User: How can a nanobody grip a site where greasy side chains lie among acidic ones that are costly to strip of water? The target is a YopX protein domain-containing protein from Hymenobacter.

Target: MARPKPVTYGLYSWTPDFGFRYIHPANRRTFEWLEPMGKLFEKIDETEDWILLRYDEQQFKVSGELFQELHDKPPFSFGDLVEETNPEPGRPAHRGLISDVYWNEAQHRASFQLVEKKRKVKRVFEADELRLS

Starting nanobody: EVQLVESGGGVVQPGGSLRLSCAASGSTLSNNPMAWYRQAPGKQRELVALIRTDGNTISADSVKGRFTISRVNAKDTVYLQMNSLRPEDTALYYCYMYRGVRGIYSKYWGQGTLVTVSS

In silico complex, binder last:
Amino acid sequence: MARPKPVTYGLYSWTPDFGFRYIHPANRRTFEWLEPMGKLFEKIDETEDWILLRYDEQQFKVSGELFQELHDKPPFSFGDLVEETNPEPGRPAHRGLISDVYWNEAQHRASFQLVEKKRKVKRVFEADELRLS
Amino acid sequence: EVQLVESGGGVVQPGGSLRLSCAASGSTLSNNPMAWYRQAPGKQRELVALIRTDGNTISADSVKGRFTISRVNAKDTVYLQMNSLRPEDTALYYCYMYRGVRGIYSKYWGQGTLVTVSS
Repeated sequence: MARPKPVTYGLYSWTPDFGFRYIHPANRRTFEWLEPMGKLFEKIDETEDWILLRYDEQQFKVSGELFQELHDKPPFSFGDLVEETNPEPGRPAHRGLISDVYWNEAQHRASFQLVEKKRKVKRVFEADELRLS
Repeated sequence: EVQLVESGGGVVQPGGSLRLSCAASGSTLSNNPMAWYRQAPGKQRELVALIRTDGNTISADSVKGRFTISRVNAKDTVYLQMNSLRPEDTALYYCYMYRGVRGIYSKYWGQGTLVTVSS
């Protein structure tokens, strides 16, 4: 029985100020629009010249030079329905689908944004502020 | 709140060396990616070198083998060692920090230090 390859997670520390040579020409505009700094990517393929990153349903060919591999997995992923565990008194808990996954390098912890009723919630939630719903 | 102060710029002859320093306050260096950028007159600002939180470094092709970024966390200081300087390295050099809060990064720039390479 074949087993799927383990997923490699990592950061891609790039902004347009670094120059576009790191980003495959076909992906430059979409990767810039994504704003990759701080986002947690899956590395799903690797060739001599390029790695293939995935973020939600989007994929990007980029230079491996800027990829920083992480050894920890996020507790939630895209498409998970989550809810706030300890909302402020008198306010309903936020509940929504994971729309962004971030990584805090200093604390070695993931954080998240949600889409609630088709609206992106501005607040960024720490992993311990959410649970699966 | 975060302040970055560059120093070490000056006038140097081609083939010479300089070391730029960037002192950070209001945040610890070890928890944030740091970079040096430069901007020559009439050109766009460009990345020179980046040091990641894991200590690995990336340099622009135009400076590979000549410039080295490093960091001393005990001093909250990042350095750019510039060797074999050329006239095209003449630029205003900026220190740059990506400071993350809850995984969202903000950009902080220093004021710049001028490097002039001329005979």

Model: It needs to cover the nonpolar patches while giving buried polar groups new partners. The structures and binding changes here are computed predictions, with no measurement behind them. Numbering runs sequentially along each chain, not by an antibody scheme.

User: What does the binder swap T53->K do in CDR2?

Model: It scores below the parent sequence. T53 hydrogen-bonds to target Q68 and E105, whereas the lysine variant has no reliable pose. Despite its complementary charge, lysine may be too long here.

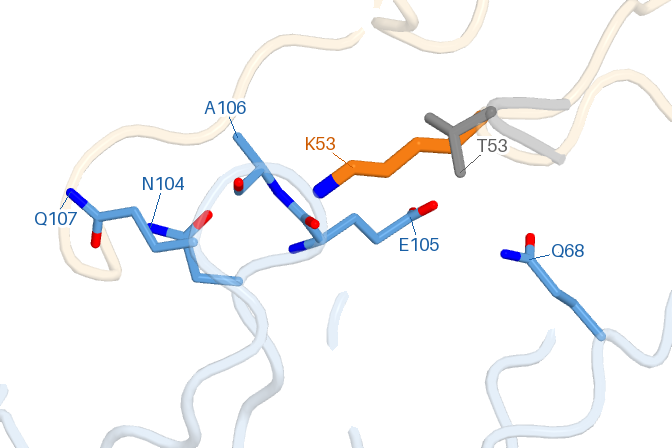
T53->K laid onto the earlier pose near target Q68 and E105, with the old side chain gray, the new orange and target residues blue. These views use one predicted model apiece and draw its polar contacts as dashes; the text goes by what most predictions agree on, which may be fewer bonds.

User: And G103->K in CDR3?

Model: This is predicted to weaken binding. G103 grazes target Y102, W103 and S111, perhaps leaving no room for a side chain. The variant cannot be placed with confidence.

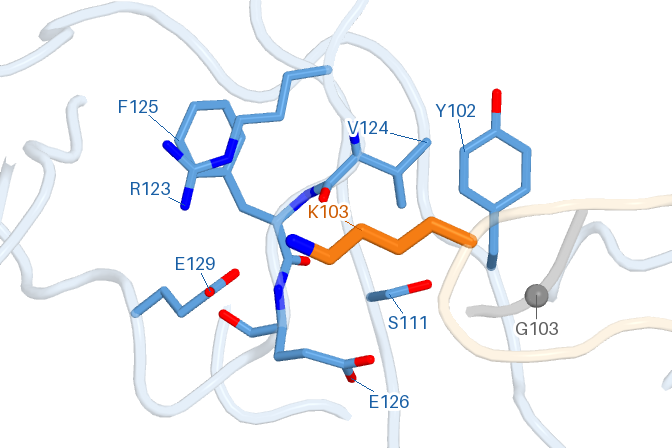
G103->K overlaid on the earlier pose, near target Y102, S111 and V124.

User: What about R52->Y/Y98->F/R102->I?

Model: The trio underperforms in silico, and its pose is uncertain. It removes side chains that hydrogen-bond to the target: R52 to the F67 backbone, Y98 to T15, and R102, which also forms salt bridges with E126 and E129. Any of these losses could matter.

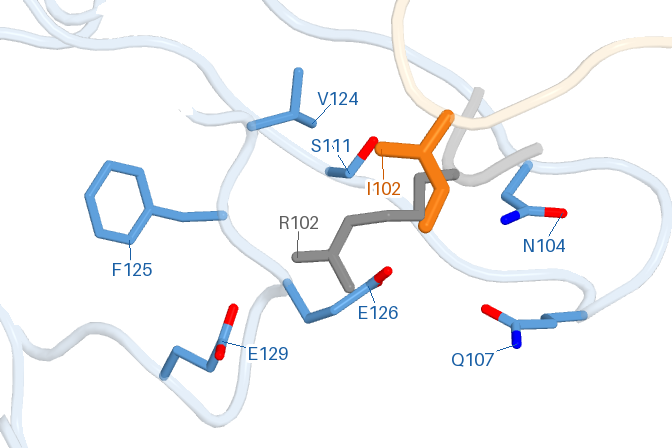
R102->I with target V124, E126 and E129.

User: And R52->Y alone?

Model: It comes out behind in the prediction, without a dependable pose. CDR2 gives up the arginine's bond to target F67 and its contact with Q68, and tyrosine apparently fails to compensate.

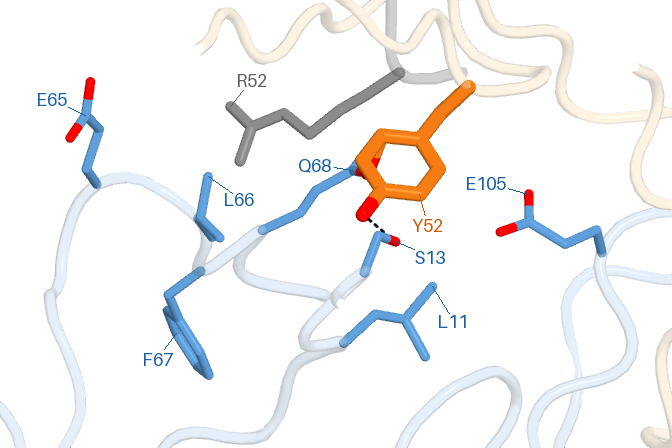
R52->Y with target L66, F67 and Q68.

User: How does P33->I/R52->F/Y98->F fare?

Model: It is predicted to boost binding greatly and becomes the parent sequence. F52 trades the arginine's contacts for packing against target S13 and L66. F98 loses T15 but lies against F18 and M37. In CDR1, P33 brushed E105, while I33 brushes S13 and M37. Better nonpolar coverage may explain the gain, though no single swap can take the credit.

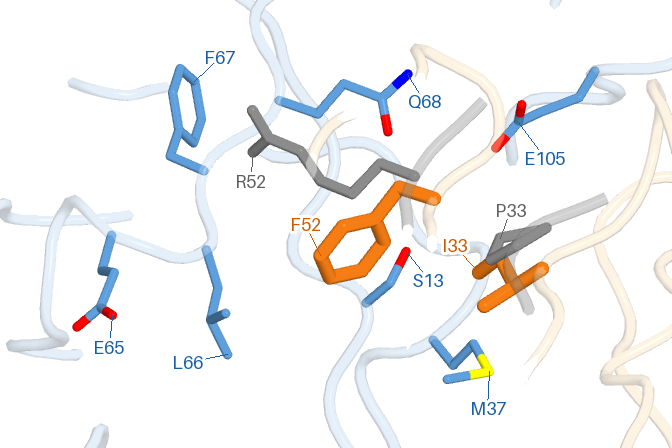
R52->F and P33->I with target S13, M37 and L66.

User: What happens in a round with N31->R/G103->W/Y105->L?

Model: The variant scores far below the parent sequence and has no trustworthy pose. Previously, N31 touched target A106, while Y105 rested on M37 and G38 and hydrogen-bonded to E105. Tryptophan crowding the glycine's place is plausible, but not isolated.

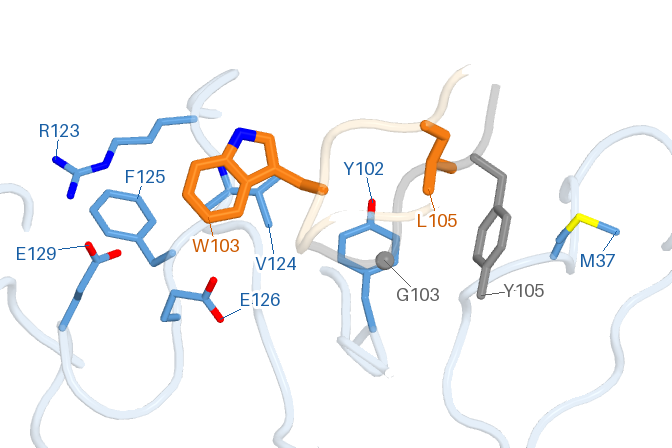
G103->W and Y105->L laid onto the earlier pose, near target M37, Y102 and V124.

User: And T53->S/F98->Y/I104->R?

Model: Predicted binding weakens sharply, with the pose unresolved. The swaps trim the threonine bonded to target E105, add a hydroxyl near F18 and M37, and put a charge where I104 meets Y102 and V124. That charge may suit a nonpolar patch poorly, but the effects cannot be separated.

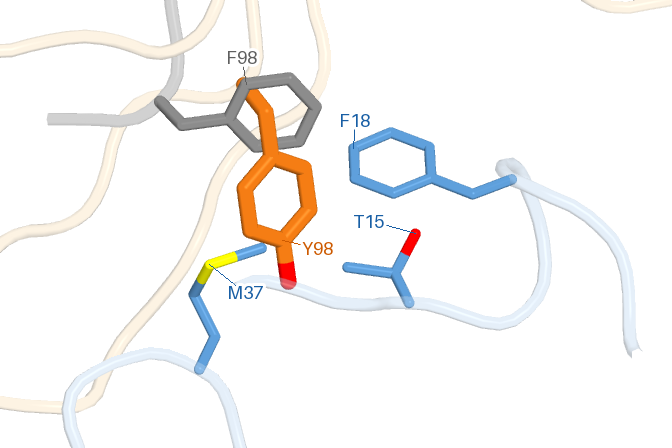
F98->Y with target T15, F18 and M37.

User: What does G103->D do?

Model: It underperforms badly in silico and yields no convincing placement. Since both charges fare poorly here, the likelier issue is space beside target Y102 and W103, or a backbone shape that needs glycine.

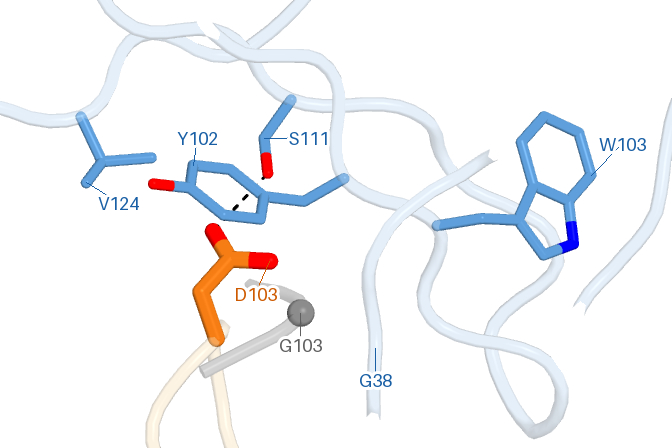
G103->D with target Y102, W103 and S111.

User: And F98->Y by itself?

Model: This comes out ahead in the prediction and is carried forward. Either ring lies against target F18 and M37, and the hydroxyl shows no hydrogen bond, so local contacts don't explain the gain. Elsewhere, binder I33 settles against M37 and I58 against Y22, suggesting a subtle repositioning.

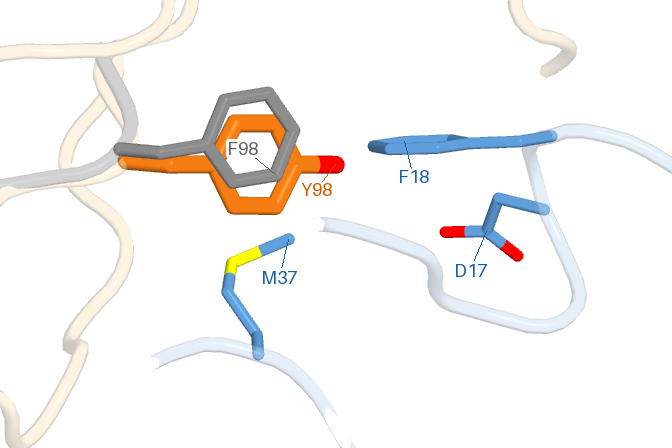
F98->Y with target D17, F18 and M37.

User: How about R102->Y in CDR3?

Model: It is predicted to diminish binding greatly. Arginine forms salt bridges with target E126 and E129 and hydrogen-bonds with S111 and the V124 backbone. Tyrosine retains only V124 packing and a hydrogen bond to E126, while binder I104 loses Y102 and V124. The arginine probably anchors the loop.

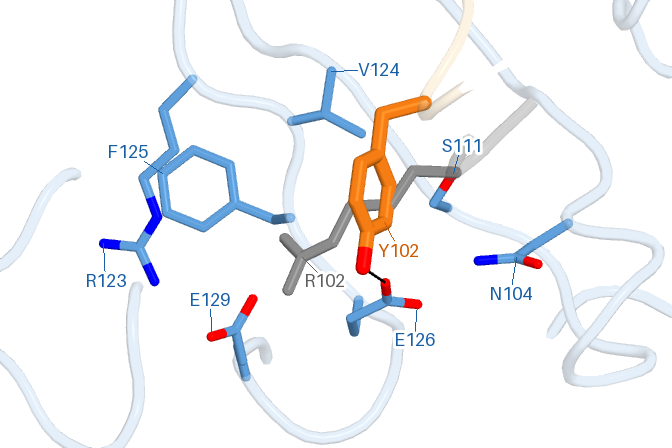
R102->Y with target V124, E126 and E129.

User: What if a round makes only Y105->L?

Model: That scores below the parent sequence. Tyrosine covers target M37 and G38, whereas leucine touches T15 and M37. Binder Y98 gains T15, but framework Y37 loses D17 and I58 loses F18. The broad ring may help seat the whole binding face.

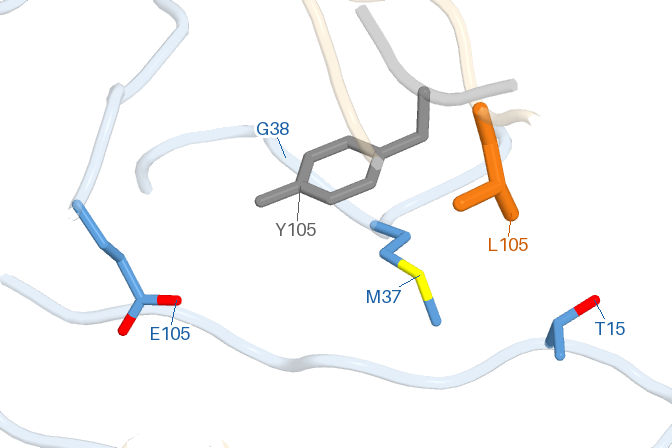
Y105->L with target T15, M37 and G38.

User: And I58->F/Y98->N/G103->S?

Model: The combination falls far behind in the prediction, with no credible pose. It enlarges the CDR2 residue against target F18 and Y22, removes the ring against F18 and M37, and replaces the glycine. Each could disturb the fit.

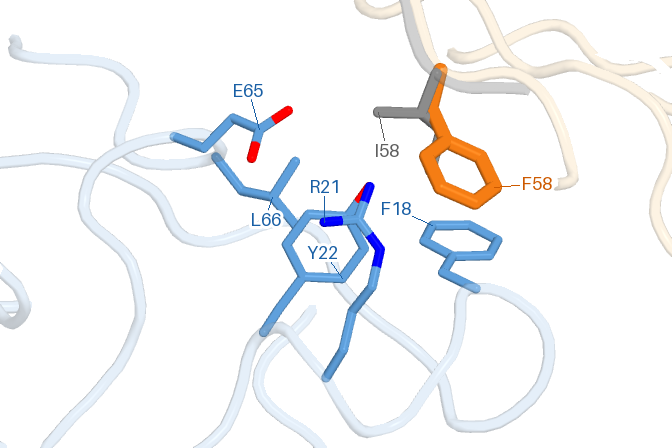
I58->F overlaid on the earlier pose, near target F18 and Y22.

User: What does I58->T do?

Model: A large weakening of binding is predicted. Isoleucine sits against target F18 and Y22, but threonine only skims Y22. Binder F52 also slips from L66 toward Q68, and D54 replaces T53 as Q68's hydrogen-bond partner. A smaller, polar residue probably covers those aromatic rings poorly.

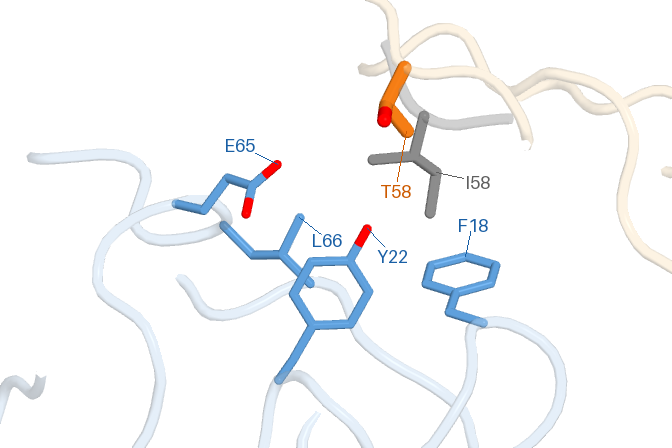
I58->T with target F18, Y22 and L66.

User: And T53->N?

Model: It scores far below the parent sequence. Asparagine still touches target E105 but loses threonine's hydrogen bonds to Q68 and E105. Binder Y37 also loses its bond to D17, and Y98 leaves F18. Polarity alone seems insufficient without threonine's geometry.

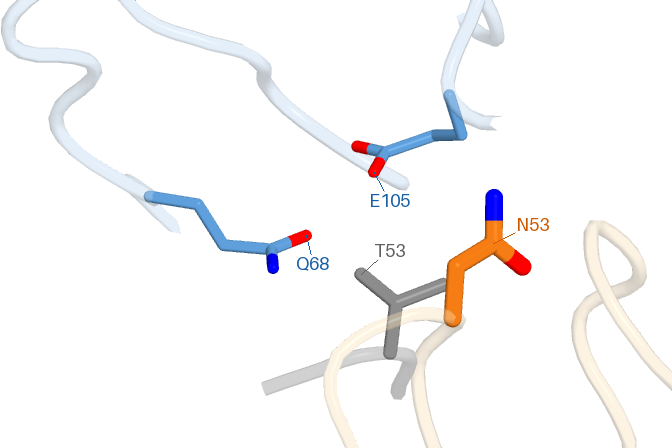
T53->N with target Q68 and E105.

User: What about L50->A in CDR2?

Model: It outperforms the parent sequence in silico and is kept. Leucine presses on target F18, which alanine hardly reaches, but binder F52 now contacts F18 and Y98 gains T15. Removing bulk may let the rings settle closer.

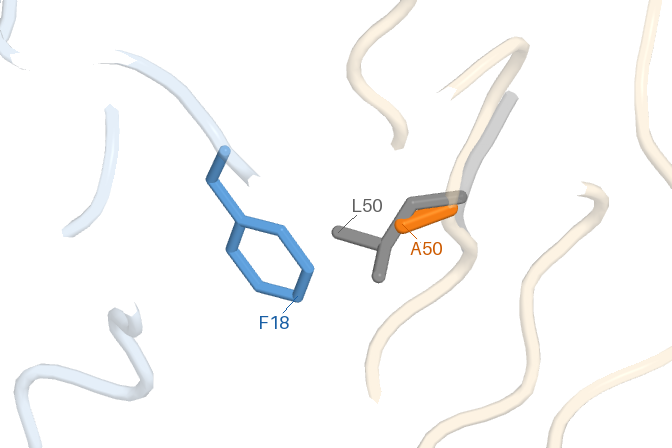
L50->A with target F18.

User: Which design is best overall?

Model: The one carrying P33->I/L50->A/R52->F, with position 98 back to tyrosine. It scores far above the start, and its predicted interface is confident.

Final nanobody: EVQLVESGGGVVQPGGSLRLSCAASGSTLSNNIMAWYRQAPGKQRELVAAIFTDGNTISADSVKGRFTISRVNAKDTVYLQMNSLRPEDTALYYCYMYRGVRGIYSKYWGQGTLVTVSS

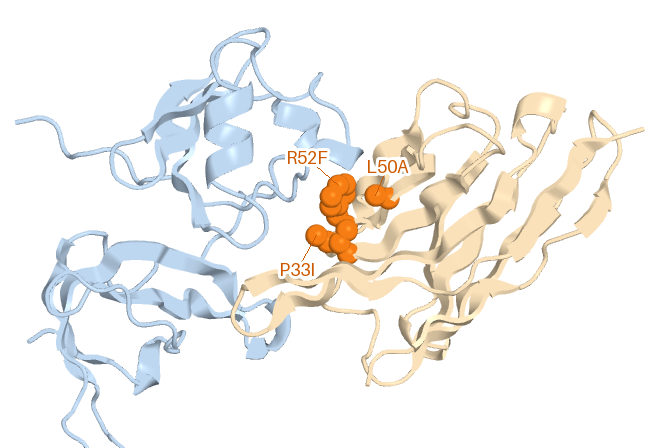
The whole final complex, with the target pale blue, the binder pale orange and side chains that differ from the start as orange spheres.

User: So what does this target want from a binder?

Model: The predictions favor nonpolar coverage of target F18, Y22, M37 and L66. Binder I58 and the tyrosines at 98 and 105 supply it, with a small residue at 50 apparently making room. I33 and F52 contribute contacts too, though their benefit appears only in combination.

Around that patch, the predictions favor specific polar partners: binder T53 for target Q68 and E105, and R102 for E126 and E129. Alongside, G103 fits close to the target and I104 covers Y102 and V124. They disfavor adding a side chain at 103, lengthening 53, removing the charge at 102, making 58 small and polar, or trading the ring at 105 for leucine.